# Antibody replacements at an arginine-rich site on a DUF5675 protein

A glycine flanked by arginines lies at the centre of this site on the target, a DUF5675 domain-containing protein from Desulfovibrionaceae. Having no side chain, it leaves the backbone accessible amid long, positively charged neighbours. All structures and outcomes here come from computational prediction, and none from an assay.

Target sequence: MNKIELVRVEQTGDATIGVFLINGNAVCWSLEEPWRDNQPDISCIPEGRYPLELEYSPSRGRRLWTIKEVPGRSYVRIHAGNTVDDTEGCPLTGTFPGRLKGQRAVLGSRKAFAVFMDAMPESGAAEVFVYNVAGYEF

Starting antibody Fv: VH: QVQLVQSGAEVKKPGASVKVSCKASGYNFTIYGIHWVRQAPGQGLEWMGYIDPFKGETKYNEKFKGKATMTSDTSASTAYMELSSLRSDDTAVYYCARAYRDPSGLGYWGQGTTVTVSS VL: DIVMTQSPSTLSASVGDRVTITCKASQSISDKLAWYQQKPGKAPKLLISDASTLQSGVPSRFSGSGSGTEFTLTISSLQPDDFATYFCQQGKGSIWTFGQGTKLEIK

Numbering is sequential along each chain and follows no antibody scheme. Antibody residues are marked heavy or light, and unmarked residues belong to the target. Each step modifies, and is compared with, the reference: the best design so far.

## Heavy-chain loops along Gly61, Arg62 and Arg63

Step 1 puts glutamine in place of both heavy Tyr32 and heavy Pro103, and ranks far worse. In the reference, the tyrosine lies against Arg62 and hydrogen-bonds to it, while the proline rests on Arg110. The variant cannot be placed reliably on the target. Losing an aromatic face or loosening a proline-stiffened loop could each be responsible.

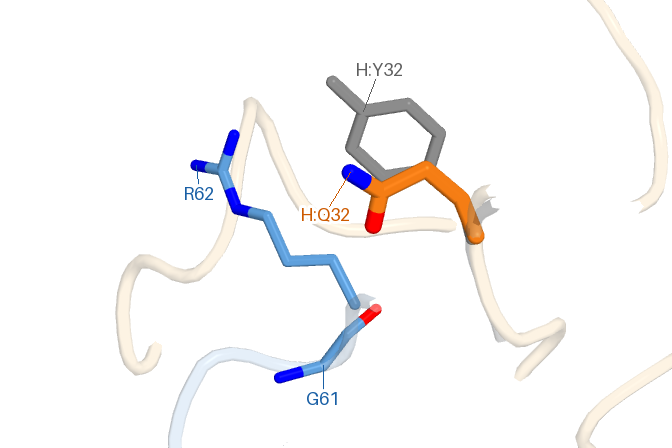
Glutamine in place of heavy Tyr32, overlaid on the reference pose near Gly61 and Arg62, with the old side chain gray, the new one orange and target residues blue. Dashes in these pictures mark polar contacts in a single prediction; only those that persist from model to model count as bonds in the text.

Glutamine in place of heavy Ile31, in step 2, is predicted to weaken binding greatly. The isoleucine shares a main-chain hydrogen bond with Arg63, and the variant's pose is uncertain. Glutamine could make the same bond, so that contact does not explain the result, although the position may prefer a more hydrophobic side chain.

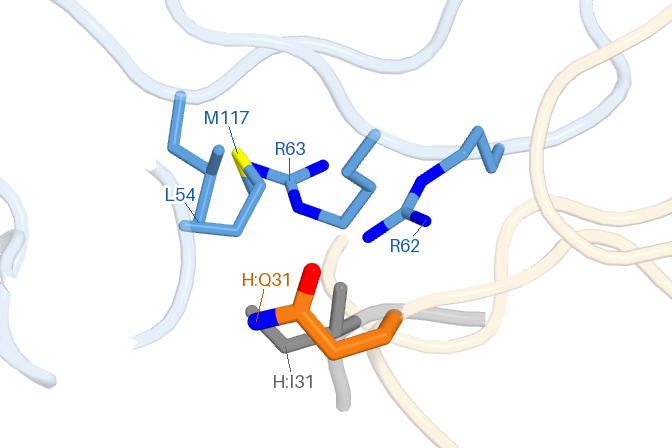
Glutamine in place of heavy Ile31, with Leu54, Arg62, Arg63 and Met117.

Step 3 combines phenylalanine in place of heavy Asp52 with asparagine in place of heavy Arg101, and is expected to hurt. The aspartate contacts Tyr56 and forms a salt bridge with Arg63. The arginine hydrogen-bonds through its backbone to Arg62, despite their like charges, and also engages Phe113, Ala114 and Asp118. No dependable pose emerges, and since both replacements remove a salt-bridging group, neither can be singled out.

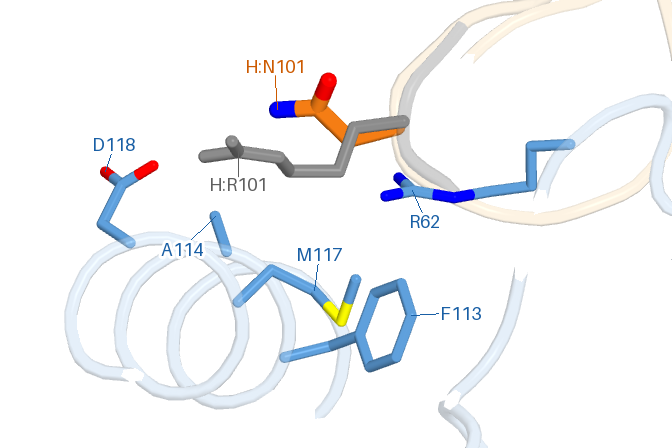
Asparagine in place of heavy Arg101, with Arg62, Phe113, Ala114 and Asp118.

With aspartate in place of heavy Phe54 and tyrosine in place of heavy Arg101, step 4 ranks worse. It removes the ring lying against Arg63 and the charge paired with Asp118, and the new contacts cannot be assigned. A carboxylate may be a poor substitute for ring packing even beside an arginine, but its effect is not isolated.

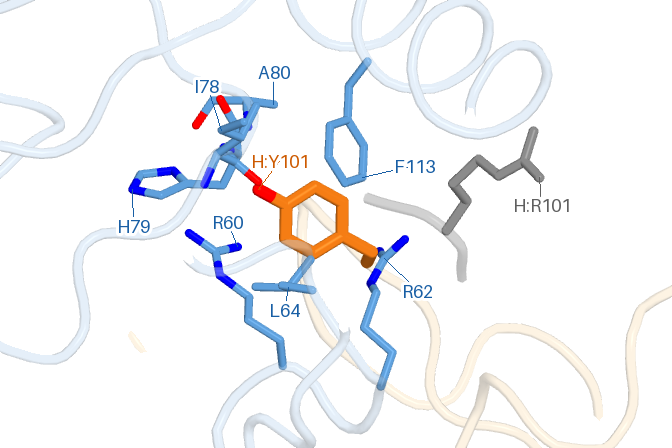
Tyrosine in place of heavy Arg101, overlaid on the reference pose near Arg60, Arg62, His79 and Phe113.

Step 5, valine in place of heavy Ala99 and proline in place of light Trp96, is predicted to be severely damaging. The alanine sits against Gly61, and the tryptophan grazes Pro58, Ser59 and Gly61. The variant has no trustworthy pose. Valine may crowd the close approach to the glycine, or proline may distort light CDR3.

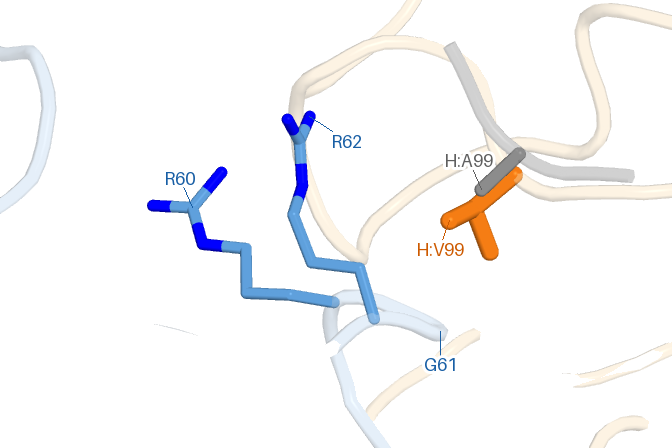
Valine in place of heavy Ala99, overlaid on the reference pose near Arg60, Gly61 and Arg62.

## Heavy CDR2 beside Tyr56 and Arg63

In step 6, threonine in place of heavy Asp52 is predicted to impair binding sharply. Neutral, branched threonine cannot reproduce the salt bridge to Arg63 and may fit less well against Tyr56, though the modelled complex is too uncertain to show this.

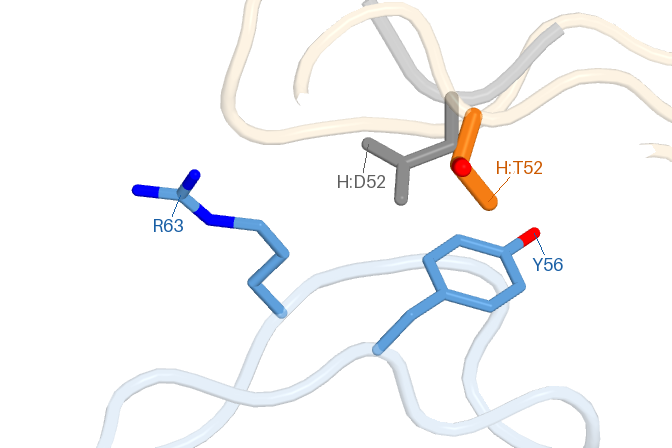
Threonine in place of heavy Asp52, with Tyr56 and Arg63.

In step 7, glutamate in place of heavy Asp52 is predicted to strengthen binding greatly, and the variant becomes the reference. Contact with Tyr56 persists, the salt bridge to Arg63 disappears, and the backbone of heavy Thr30 gains a hydrogen bond to Arg63. The salt bridge itself thus appears dispensable. Given the threonine and phenylalanine variants, a plausible reading is that negative charge suits this basic neighbourhood, while the extra methylene lets nearby loops settle more favorably.

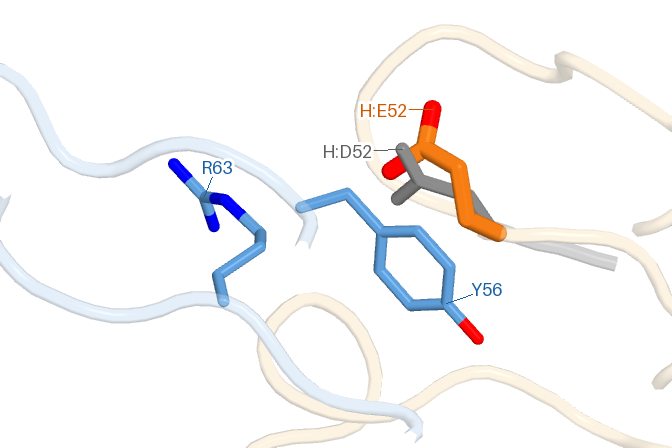
Glutamate in place of heavy Asp52, with Tyr56 and Arg63.

## The loop from Pro58 to Arg60

Step 8 introduces glycine in place of heavy Asp102 and asparagine in place of light Gly93, and ranks worse. The aspartate's salt bridge with Arg60 and packing against Phe113 give way to glancing contact with Arg60 and Ala80. Light position 93 only skims Pro58 and Ser59 either way, so the missing aspartate is the likelier, though unproven, cause.

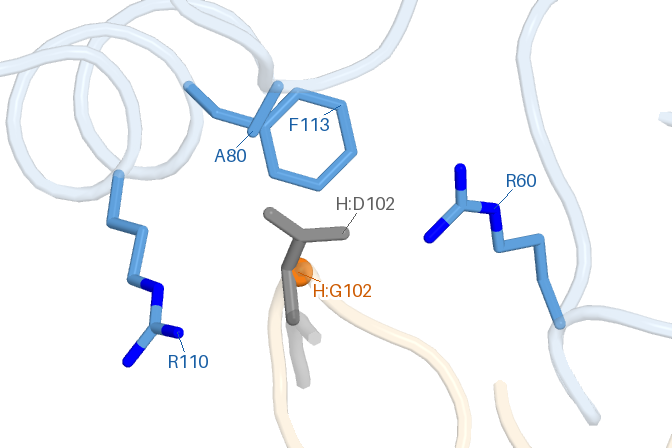
Glycine in place of heavy Asp102, with Arg60, Ala80, Arg110 and Phe113.

## Heavy CDR1 and the target strand

Tyrosine in place of both heavy Ile31 and heavy Phe54, in step 9, is predicted to be tolerated, with no clear gain, so the reference stands. Heavy Tyr31 keeps the main-chain bond to Arg63 and adds packing against Leu54 and Met117. Heavy Tyr54 lies on Arg63 as phenylalanine does. Added contact evidently need not raise a design's rank.

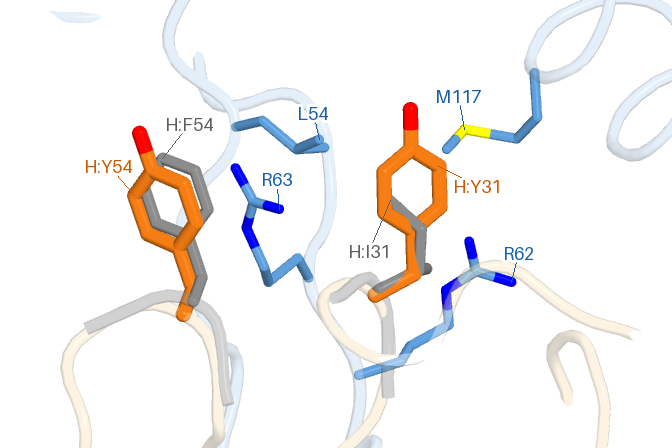
Tyrosine in place of heavy Ile31 and heavy Phe54, with Leu54, Arg62, Arg63 and Met117.

Step 10, tryptophan in place of heavy Tyr32 and tyrosine in place of light Gly91, ranks about level and is not carried forward. Tryptophan still covers Arg62 but lacks the hydrogen bond, and light position 91 remains marginal to Ser59. Heavy Ile31 gains contact with Arg62, while heavy Thr30 loses its bond to Arg63 and light Asp50 its salt bridge with Arg60. At heavy position 32, the ring may matter more than the hydroxyl.

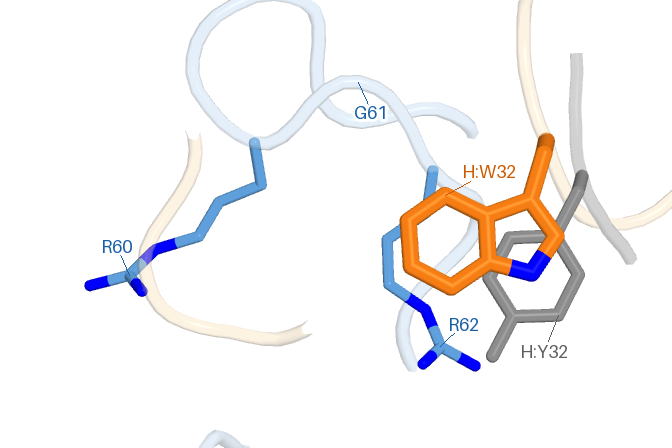
Tryptophan in place of heavy Tyr32, with Arg60, Gly61 and Arg62.

Step 11 pairs asparagine in place of heavy Gly33 with aspartate in place of light Gly93, and is expected to hurt badly. The heavy glycine bonds backbone to backbone with Gly61, whereas the light one merely brushes Pro58 and Ser59. The variant's placement is unresolved. A side chain at heavy position 33 could obstruct the backbone pairing, although the light replacement may contribute.

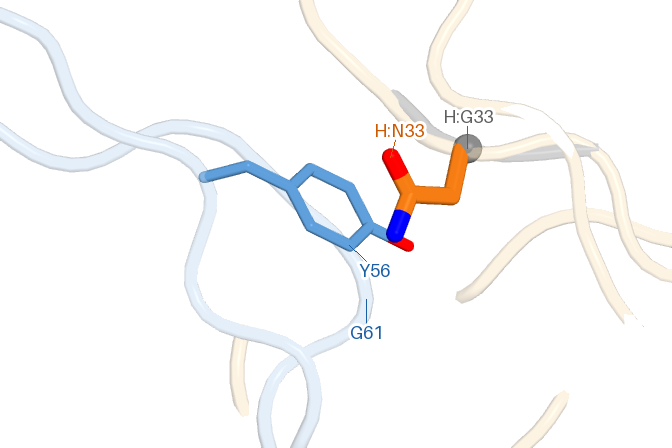
Asparagine in place of heavy Gly33, overlaid on the reference pose near Tyr56 and Gly61.

Methionine in place of heavy Ile31 and serine in place of heavy Pro103 make up step 12, which is predicted to improve binding. Both enter the reference. Methionine retains the main-chain bond and packs against Leu54 and Arg63, as suits a flexible, nonpolar side chain. Serine gives up proline's contact with Arg110 and only grazes Ser59, Arg60 and Gly61. Heavy Asp102 gains contact with Arg62, and light Asp50 loses its salt bridge with Arg60. The benefit could come from the new packing, a rearranged heavy CDR3, or both.

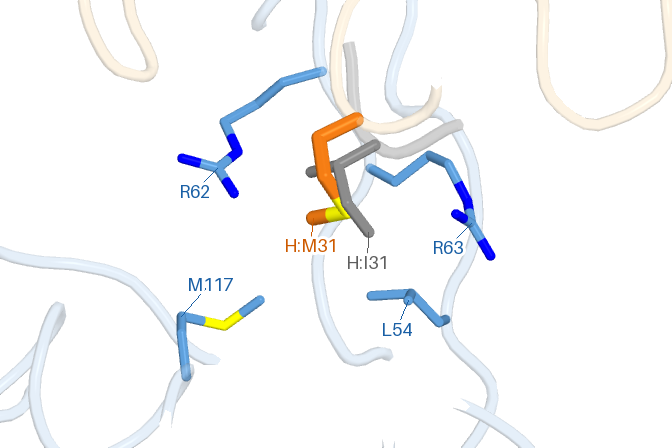
Methionine in place of heavy Ile31, with Leu54, Arg62, Arg63 and Met117.

## Heavy CDR3 between Arg60 and the Arg110 helix

Step 13 puts tyrosine in place of heavy Phe54 and serine in place of heavy Arg101, and ranks better, becoming the reference. The ring at heavy position 54 stays on Arg63. Going into this step, heavy Arg101 lies against the like-charged Arg110, whereas serine makes only faint contact with Arg60, Arg62 and Phe113. Arg110 now meets heavy Tyr100 and hydrogen-bonds with light Ser49 and light Gln55. Relief of repulsion and crowding is plausible, but serine is not tested alone. The earlier neutral replacements at heavy position 101 rank worse, with different accompanying changes and a different reference.

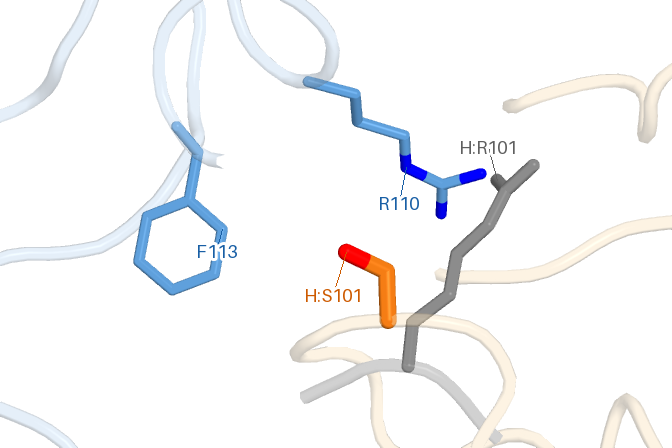
Serine in place of heavy Arg101, with Arg110 and Phe113.

Step 14, tryptophan in place of heavy Thr30 and isoleucine in place of heavy Asp102, is predicted to weaken binding. Tryptophan reaches Leu54, Arg63 and Glu122, where threonine scarcely meets Arg63. Isoleucine keeps the backbone bond to Arg60 and the packing against Arg62, Ala80 and Phe113, and adds His79. It cannot keep the salt bridge with Arg60 or the hydrogen bond to the Ala80 backbone. Elsewhere, heavy Met31 gains contact with Arg62 and light Asp50 pairs with Arg60 again, but heavy Tyr100 and light Gln55 release Arg110. Together with step 8, this suggests that extra packing does not make up for the carboxylate.

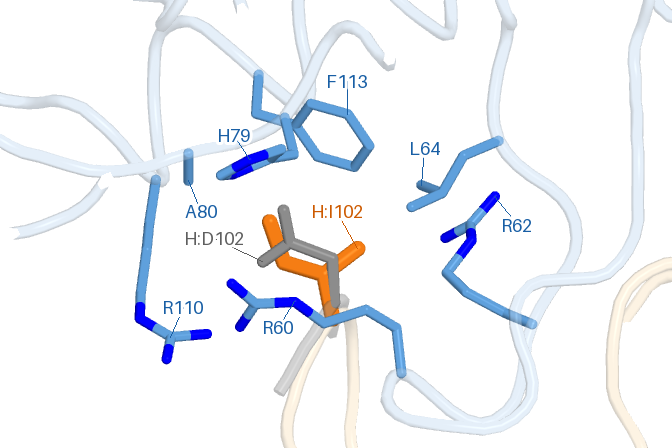
Isoleucine in place of heavy Asp102, with Arg60, Arg62, His79, Ala80 and Phe113.

## The interface as a whole

The best design is that of step 13, which ranks far better than the start and has a confidently predicted interface. Its heavy chain carries Met31, Glu52, Tyr54, Ser101 and Ser103, and its light chain is unchanged.

Final sequence: VH: QVQLVQSGAEVKKPGASVKVSCKASGYNFTMYGIHWVRQAPGQGLEWMGYIEPYKGETKYNEKFKGKATMTSDTSASTAYMELSSLRSDDTAVYYCARAYSDSSGLGYWGQGTTVTVSS VL: DIVMTQSPSTLSASVGDRVTITCKASQSISDKLAWYQQKPGKAPKLLISDASTLQSGVPSRFSGSGSGTEFTLTISSLQPDDFATYFCQQGKGSIWTFGQGTKLEIK

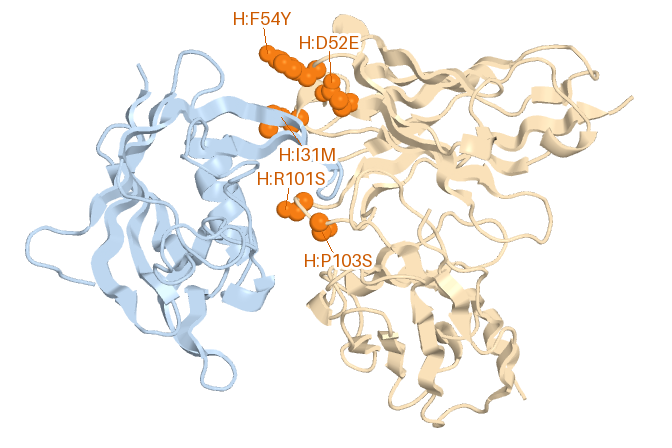
The final complex, with the target pale blue, the antibody pale orange and side chains that differ from the start as orange spheres.

The predictions favor a binder that pairs with the target's backbone, through heavy position 31 at Arg63 and heavy Gly33 at Gly61, with small heavy Ala99 alongside. Heavy position 31 suits a largely hydrophobic side chain, and heavy positions 32 and 54 suit aromatic rings laid against Arg62 and Arg63. Acidic residues are favored at heavy position 52, where glutamate beside Tyr56 gives the only isolated gain, and at heavy position 102, where aspartate pairs with Arg60. Serines at heavy positions 101 and 103 accompany improvements, though only in combination with other replacements.

The predictions argue most directly against glutamine at heavy position 31 and threonine at heavy position 52. With less certainty, they also discourage enlarging heavy Gly33 or heavy Ala99, removing the aromatic rings or the charge of heavy Asp102, and setting a positive side chain against Arg110.